# Mutating a minibinder against a DUF5666 domain

The target is a DUF5666 domain-containing protein from Acidobacteriota.

Target sequence: MVPIVVDTAVPIVVNAIKPKPKPNGVVKFEGLVLNSNTAQITARAKGNDMTIQTFSLSPEASAKMQQIVDKGGYQYGDKVTIYYDPATMRAIKFKGKPSKPI

Starting minibinder: MSAELRNHTEAIRNVLSMMREQGYSYDAYPIGKMYDYLTDFLDERISAGELRRKLLGLRKYSKYYSEQMRFLIKVLLRFLDAQ

In silico complex, binder last:
């Protein structure tokens, strides 16, 4: 992870420079589901090694997960893409079709 | 323990908690045992070395467990060995 330098003293080059808005970065995690419920999702990274990460679900992501859980939920090993806020480890959004429930 | 080890241990315990809530009766014994071992480790009641020995004990019988359960045991052991 590369921290963003947030306090760059850049002179106004043009016109009135007010403080730059902070970037609102959302990071992508591509993984395979280990388990999930309406509060959280835990997945292993598709890439390097045995990286495992848990993300709490935003209210919007939780509502979507509830619909998935109602239909049987994600199964172990299902592919998922999780869009999260790295400051909080909160998933704002996720994508990936759950496999057929057992 | 390192922050990275703590985070991985907590993530794995979260998976075990969800499996228990979801009624994984096939794996009920190793789920309960591993959950308790991880809790003891996270609470610093046992060392990383003792956790490793307990996980090796579970692995001895892992041919009787689901693939998911075998993965959880294996990945934590590999992470402990990398410490």
């Amino acid at each position: 992870m590369v921290p963003i330098v947030v306090d760059t003293a850049v002179p106004i080059v043009v016109n009135a420079i007010k403080p730059k808005p902070k970037p609102n970065g959302v990071v992508k995690f591509e993984g395979l589901v280990l388990n999930s419920n309406t509060a959280q999702i835990t997945a292993r990274a598709k890439g390097n090694d045995m990286t495992i990460q848990t993300f709490s679900l935003s209210p919007e992501a939780s509502a979507k997960m509830q619909q998935i859980v109602d239909k049987g939920g994600y199964q172990y090993g299902d592919k998922v893409t999780i869009y999260y806020d790295p400051a909080t480890m909160r998933a704002i959004k996720f994508k990936g079709k759950p496999s057929k429930p057992i | 323990m390192s922050a990275e080890l703590r985070n991985h241990t907590e993530a794995i315990r979260n998976v075990l908690s969800m499996m228990r809530e979801q009624g994984y009766s096939y794996d009920a014994y190793p789920i309960g045992k591993m959950y308790d071992y991880l809790t003891d480790f996270l609470d610093e009641r046992i060392s990383a070395g003792e956790l490793r020995r307990k996980l090796l004990g579970l692995r001895k019988y892992s041919k009787y467990y689901s693939e998911q359960m075998r993965f959880l045991i294996k990945v934590l052991l590999r992470f402990l060995d990398a410490q």

All structures and effects on binding here are computed rather than measured, and reflect how a structure prediction model judges the interface.

## Mutant 1: Q68->R

Q68, in helix 4 of the binder, hydrogen bonds to the backbone of target L34 and rests against target Y76. Replacing it with arginine makes the modelled interaction much stronger, and this mutant becomes the template for further mutations.

R68 keeps both interactions. Elsewhere, binder N14 gains a hydrogen bond to target Q40, and binder F71 trades its contact with target Y76 for one with I52. Arginine's flat, charged guanidinium group is well suited to donating hydrogen bonds to a backbone carbonyl while lying beside an aromatic ring. It may therefore make the same contacts more favorably, although the shifts elsewhere could also contribute.

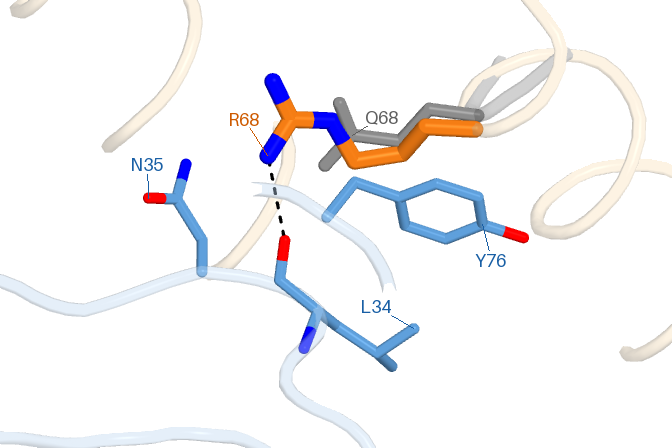
Q68->R near target L34, N35 and Y76, with the old side chain in gray, the new one in orange and target residues in blue. Only one of the repeated predictions is pictured each time, with dashes for its possible hydrogen bonds; the text goes by what most predictions agree on, which may be fewer bonds.

## Mutant 2: V15->S

In binder helix 1, V15 sits against L34 and T42, both in strands of the target. With serine here, predicted affinity falls, so the template keeps valine.

S15 hydrogen bonds to target N35 but loses the valine's packing. Binder N14 switches its hydrogen bond from target Q40 to T54, binder H8 bonds to the backbone of target I52, and binder R68 reaches target N35. These additions apparently cannot make up for the loss of a compact nonpolar group that fits the strand surface.

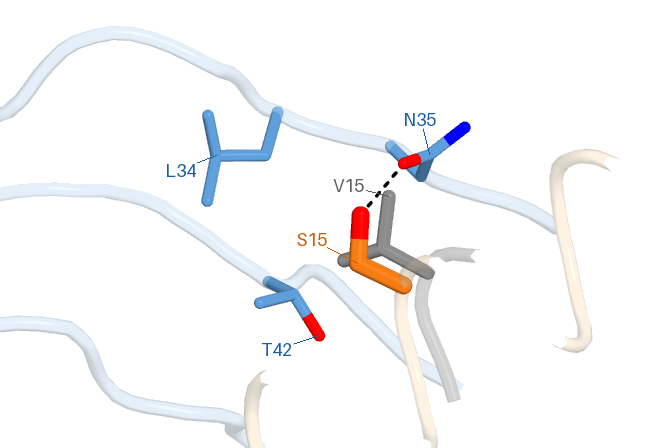
V15->S beside target L34, N35 and T42.

## Mutant 3: A82->M

A82 lies near the binder's C-terminus, in helix 4, and has no consistent contact with the target. The mutation to methionine is expected to enhance affinity and is carried into the template.

M82 only grazes target M50, while binder H8 gains a hydrogen bond to the backbone of target I52. A longer nonpolar side chain may help shelter M50 or settle the end of the helix, but so light a contact does not fully explain the gain.

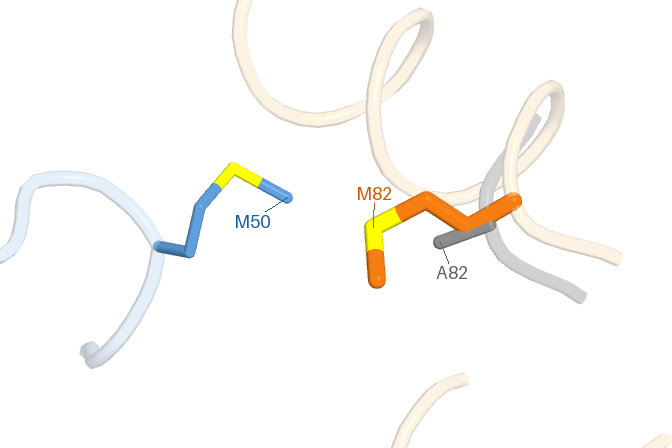
A82->M near target M50.

## Mutant 4: V75->K

Binder V75, in helix 4, nestles against target M50 and I52. The lysine mutant is expected to be a much weaker binder than the template, and valine stays.

The model cannot place this mutant reliably on the target, so its contacts are unknown. The likely problem is a long, charged side chain between two hydrophobic partners. Burying an ammonium group strips away its water, and neither the methionine nor the isoleucine side chain can compensate.

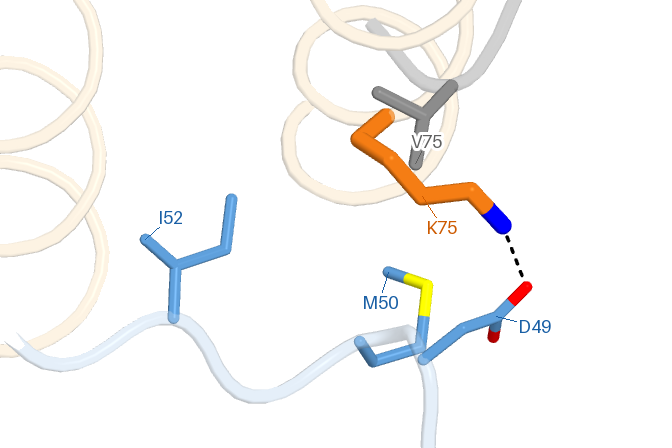
V75->K with target D49, M50 and I52.

## Mutant 5: F71->N

F71, one turn earlier in binder helix 4, spans target L34, R44, D49 and I52. When it becomes asparagine, predicted affinity drops sharply, and the mutation is discarded.

No dependable model of the complex emerges. A phenyl ring offers a broad surface to both aliphatic side chains and the nonpolar portions of charged ones. The small, polar asparagine probably leaves much of this patch uncovered.

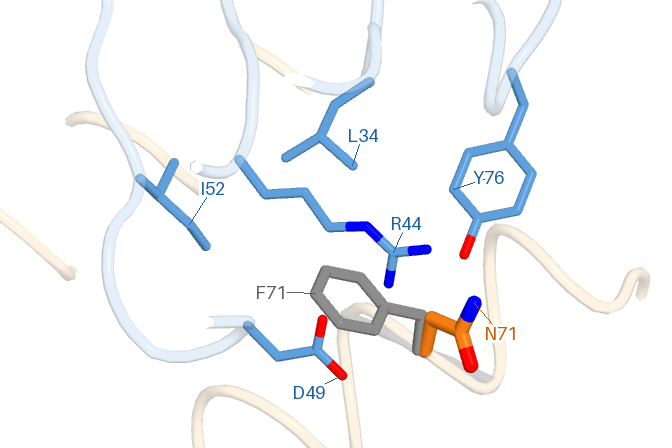
F71->N laid onto the template's pose, with target L34, R44, D49, I52 and Y76.

## Mutant 6: M18->H

M18, in binder helix 1, lies across target N35, S36, N37 and Q40. Histidine in its place makes the modelled interaction far weaker, so M18 is retained.

The mutant's position on the target is uncertain. Although the surrounding target residues are polar, methionine's role is to pack against them. Its flexible, unbranched chain can presumably follow their contours in a way that a rigid imidazole ring cannot.

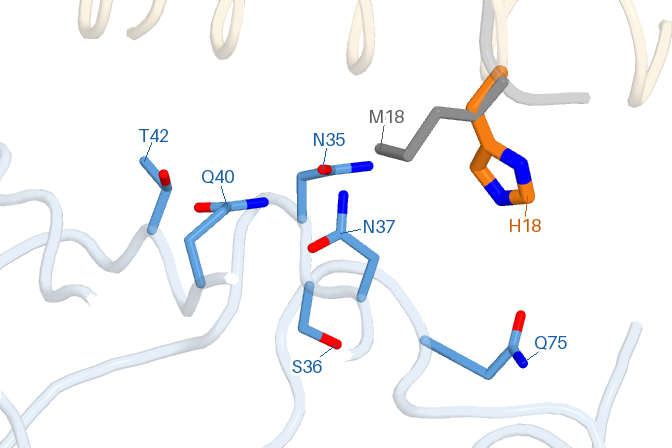
M18->H among target N35, S36, N37 and Q40.

## Mutant 7: N14->K

In the current template, N14 of binder helix 1 leans against target Q40. Changing it to lysine is expected to reduce affinity greatly, and the template is unchanged.

Without a trustworthy bound structure, the cause remains tentative. The space beside Q40 may suit a short, neutral side chain, whereas lysine brings both extra length and a charge that needs water or a partner.

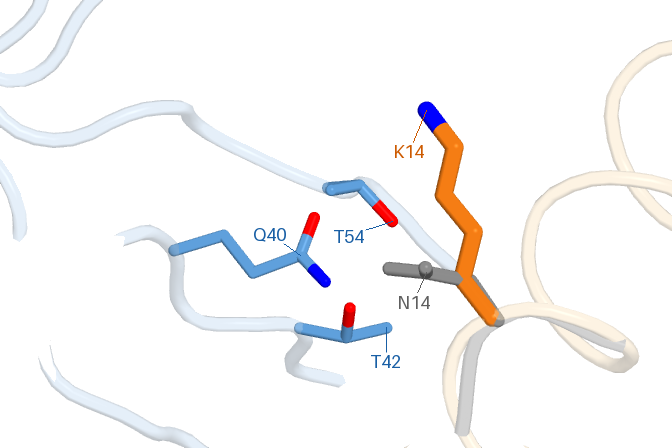
N14->K superimposed on the template's pose, near target Q40, T42 and T54.

## Mutant 8: V15->R

This mutant gives the binder an arginine at position 15, where valine contacts target L34 and T42. Predicted affinity falls steeply, and valine is again kept.

The model finds no convincing way to dock the mutant. Arginine is probably too large and too polar for a site so close to the target's strands. Together with the milder loss from serine, this suggests that the position needs both modest size and nonpolar character.

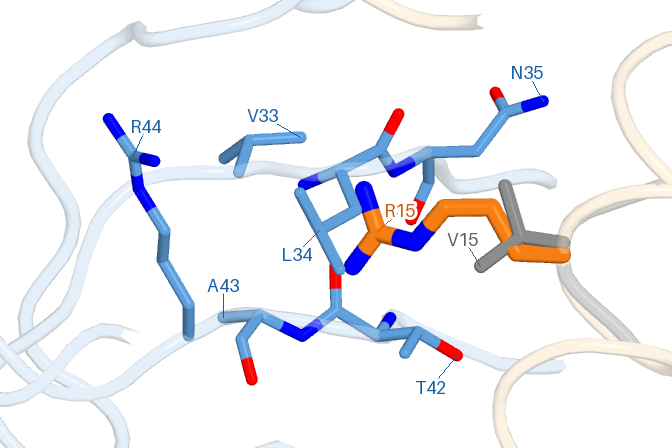
V15->R laid onto the template's pose, with target L34, N35, T42 and R44.

## Mutant 9: R68->K

Binder R68 hydrogen bonds to the backbone of target L34 and lies against Y76. Lysine preserves its positive charge. The modelled interaction becomes much weaker, and arginine remains in the template.

K68 keeps both contacts and adds a hydrogen bond to target N35. Binder F71 regains target Y76 and binder R78 forms a salt bridge with target D49, but binder V15 loses touch with target L34. Charge alone thus seems insufficient. Lysine lacks the reach and planar end group of arginine, and the lost packing at V15 may add to the cost.

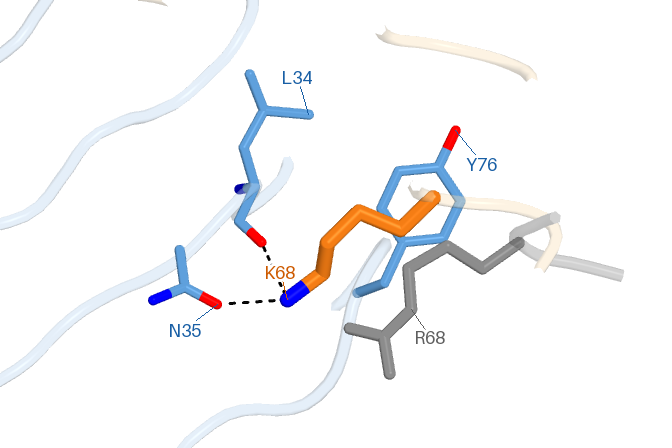
R68->K beside target L34, N35 and Y76.

## Mutant 10: M18->T

Threonine now replaces binder M18, the residue covering target N35, S36, N37 and Q40. The result is expected to be a far weaker binder and is not carried forward.

Its binding geometry cannot be predicted with confidence. Threonine is short and branched at the beta carbon, so it probably cannot span this surface, and it is also less favorable in a helix. As with histidine, a polar side chain seems a poor substitute for methionine's length and flexibility.

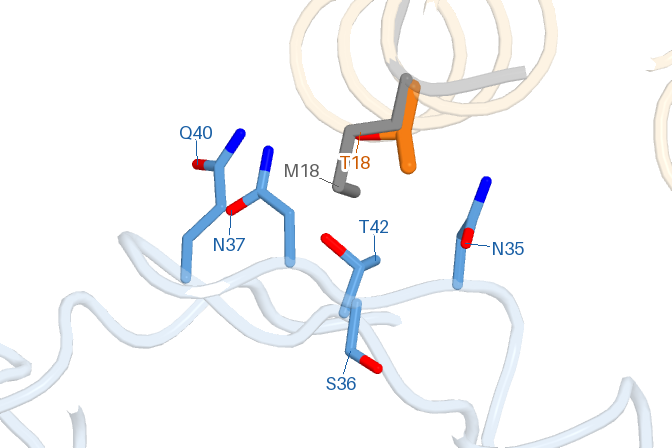
M18->T placed on the template's pose, with target N35, S36, N37, Q40 and T42.

## Mutant 11: R68->Q

Here binder R68, which contacts the target's L34 backbone and Y76 ring, reverts to the original glutamine while M82 stays in place. The reversion causes a large fall in predicted affinity, so R68 is kept.

Q68 has the same partners as arginine, and binder F71 once more touches target Y76. This mirrors mutant 1 and shows that the predicted benefit of arginine persists alongside M82. The contacts alone do not explain the gap, which may lie in how well the guanidinium group makes them.

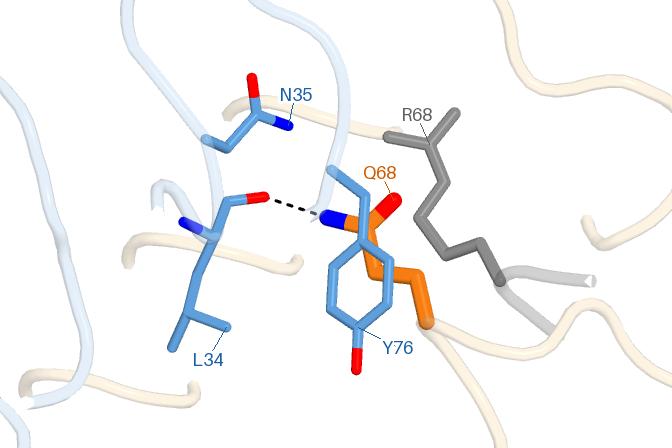
R68->Q near target L34, N35 and Y76.

## Mutant 12: N14->E

Binder N14, which rests against target Q40, is changed to glutamate. The modelled interaction gets weaker, and the template retains asparagine.

E14 still contacts Q40 and also hydrogen bonds to it, while binder R78 forms a salt bridge with target D49. These gains do not account for a loss. Glutamate is less damaging than lysine, but both are longer than asparagine and charged, which supports a preference for a compact, neutral residue.

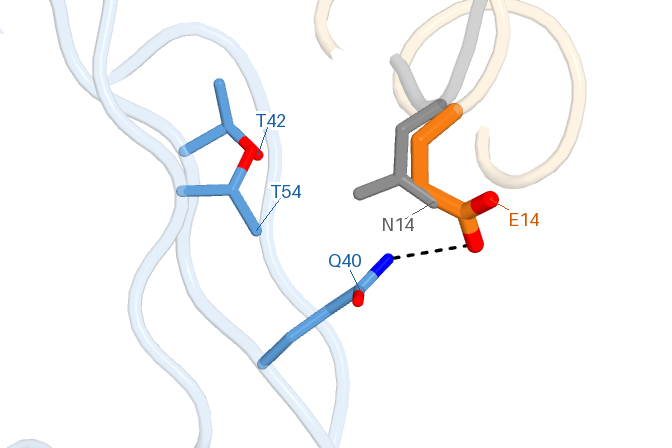
N14->E with target Q40, T42 and T54.

## Mutant 13: F79->W

F79, in binder helix 4, lies against M50 in a loop of the target. With tryptophan at this position, predicted affinity rises, and the mutant becomes the new template.

W79 keeps the side-chain contact and adds a hydrogen bond to the backbone of M50. Unlike a phenyl ring, indole carries an NH donor, so it can satisfy a backbone carbonyl while covering a hydrophobic side chain. The gain probably comes from adding a polar interaction without giving up packing.

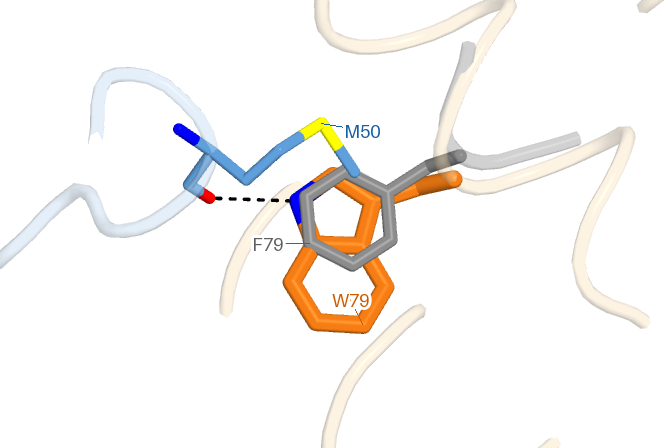
F79->W against target M50.

## Mutant 14: H8->F

H8, in binder helix 1, hydrogen bonds to the backbone of target M50 and I52 and touches the I52 side chain. Substituting phenylalanine is expected to reduce affinity severely, so histidine stays.

The model no longer settles on a reliable complex. Phenylalanine retains an aromatic ring but has no nitrogens to donate or accept hydrogen bonds. It would probably cover the target's polar backbone groups while leaving them unsatisfied.

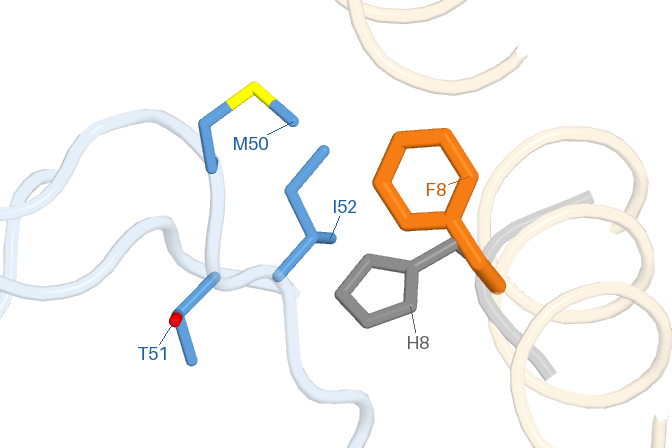
H8->F laid onto the template's pose, beside target M50, T51 and I52.

## Mutant 15: A11->S

Binder A11, in helix 1, makes only glancing contact with target T42, I52 and T54. Serine leaves predicted affinity essentially unchanged, and the template keeps alanine.

S11 forms a hydrogen bond to target T54. A hydroxyl group bonds to water just as readily in the unbound state, so the new interaction may do little more than replace one that is lost on binding.

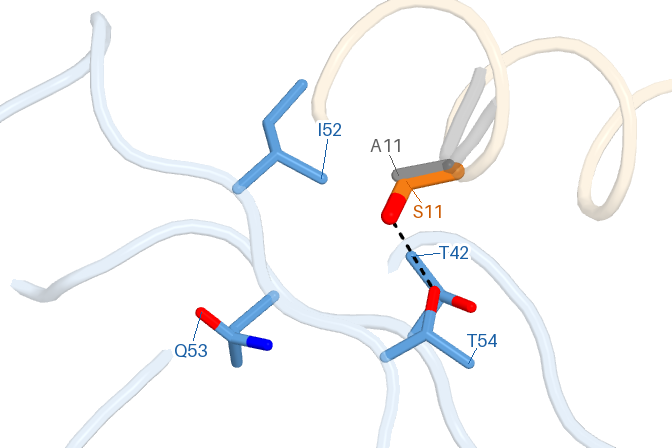
A11->S near target T42, I52, Q53 and T54.

## Mutant 16: R68->M

Methionine takes the place of binder R68, which bonds to the backbone of target L34 and lies alongside Y76. This mutant is expected to be a much weaker binder, and it is set aside.

M68 still touches Y76, but its side chain cannot donate the backbone hydrogen bond. That loss may matter, yet glutamine and lysine keep the bond and also fare poorly. The site seems to favor arginine's particular combination of reach, shape and hydrogen bonding.

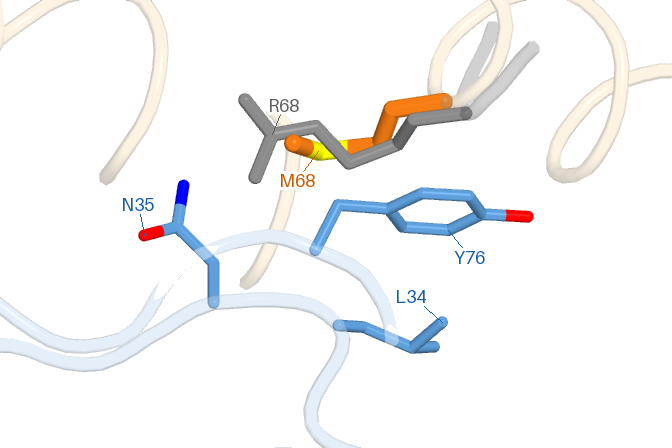
R68->M with target L34, N35 and Y76.

## Mutant 17: S62->E

S62 belongs to binder helix 3 and has no lasting contact with the target. After mutation to glutamate, the modelled interaction is about as strong as before, so the template stays as it is.

E62 does not engage the target either. Its added charge is presumably too far from the interface to matter.

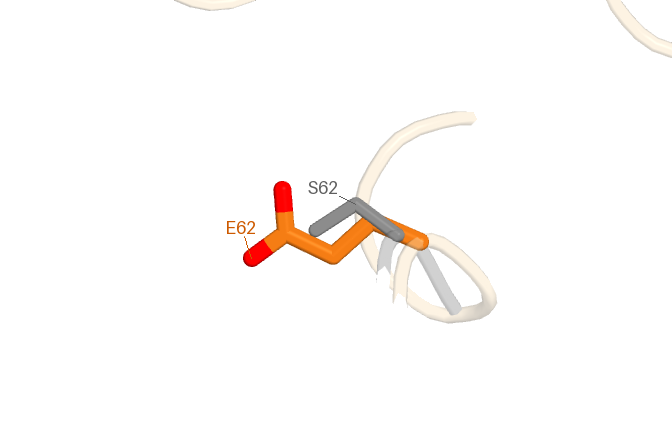
S62->E, with no target residue close enough to be drawn.

## Mutant 18: R68->W

Tryptophan is introduced at binder position 68, where arginine meets the target's L34 backbone and Y76. Predicted affinity falls far below that of the template, which keeps R68.

No well-defined binding mode is found. Tryptophan offers a flat surface and an NH donor, as arginine does, but its bulky rings sit close to the helix. It probably cannot reach the same backbone group without crowding the target.

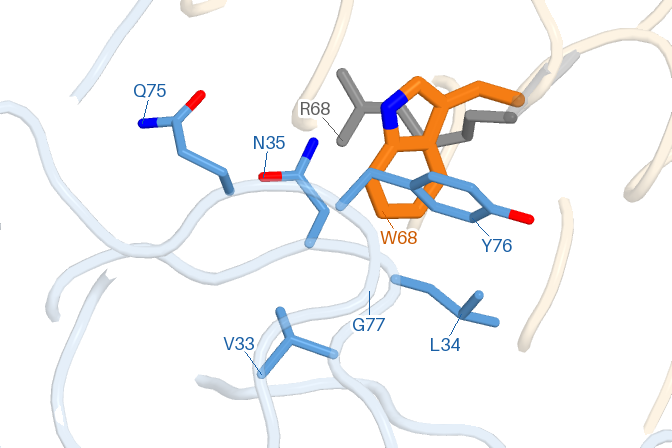
R68->W superimposed on the template's pose, near target V33, L34, N35 and Y76.

## Mutant 19: S25->K

S25 sits in a loop of the binder and makes no regular contact with the target. Lysine here is expected to have little effect on affinity and is not adopted.

K25 likewise finds no stable partner on the target. The side chain probably remains in solvent, where its length and charge are easily accommodated.

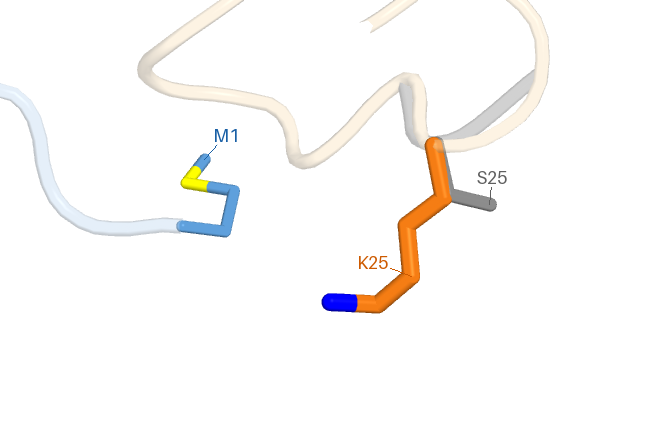
S25->K near target M1, with the template laid onto the mutant's pose.

## The final design

The best design overall is mutant 13, which combines Q68->R, A82->M and F79->W. Its interface is modelled with confidence, and its predicted affinity is much higher than that of the starting minibinder.

Final sequence: MSAELRNHTEAIRNVLSMMREQGYSYDAYPIGKMYDYLTDFLDERISAGELRRKLLGLRKYSKYYSERMRFLIKVLLRWLDMQ

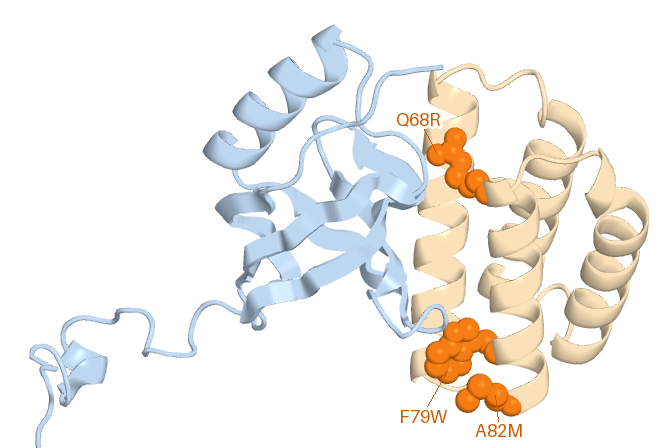
The final complex, with the target in pale blue, the binder in pale orange and the side chains that differ from the start as orange spheres.

## What this target wants from a binder

The predictions favor two helices laid across the target's strands and neighboring loops, with a closely fitting nonpolar center. Binder V15 covers target L34 and T42, binder V75 covers target M50 and I52, and the ring of binder F71 bridges target L34, R44, D49 and I52. Position 18 of the binder favors a long, flexible methionine over target N35, S36, N37 and Q40. Methionine also helps at position 82, for less certain reasons.

Around this center, the predictions favor side chains that both pack against the target and hydrogen bond to its backbone: binder H8 at target M50 and I52, binder W79 at target M50, and binder R68 at target L34 and Y76. None of the alternatives tried at position 68 comes close to arginine. Binder I12, Q22, E67 and R78 also contact the target, at I52, N35 and S36, Y76, and D49 and M50 respectively, but their importance is untested.

The models argue against polar or charged replacements at binder positions 15, 18, 71 and 75, longer charged residues in place of N14, and removal of the hydrogen-bonding ring at H8. Positions 11, 25 and 62 tolerate the mutations tried without benefit. An extra hydrogen bond does not by itself raise predicted affinity, and the one that seems to help most clearly, at W79, reaches the target's backbone while preserving the packing already there.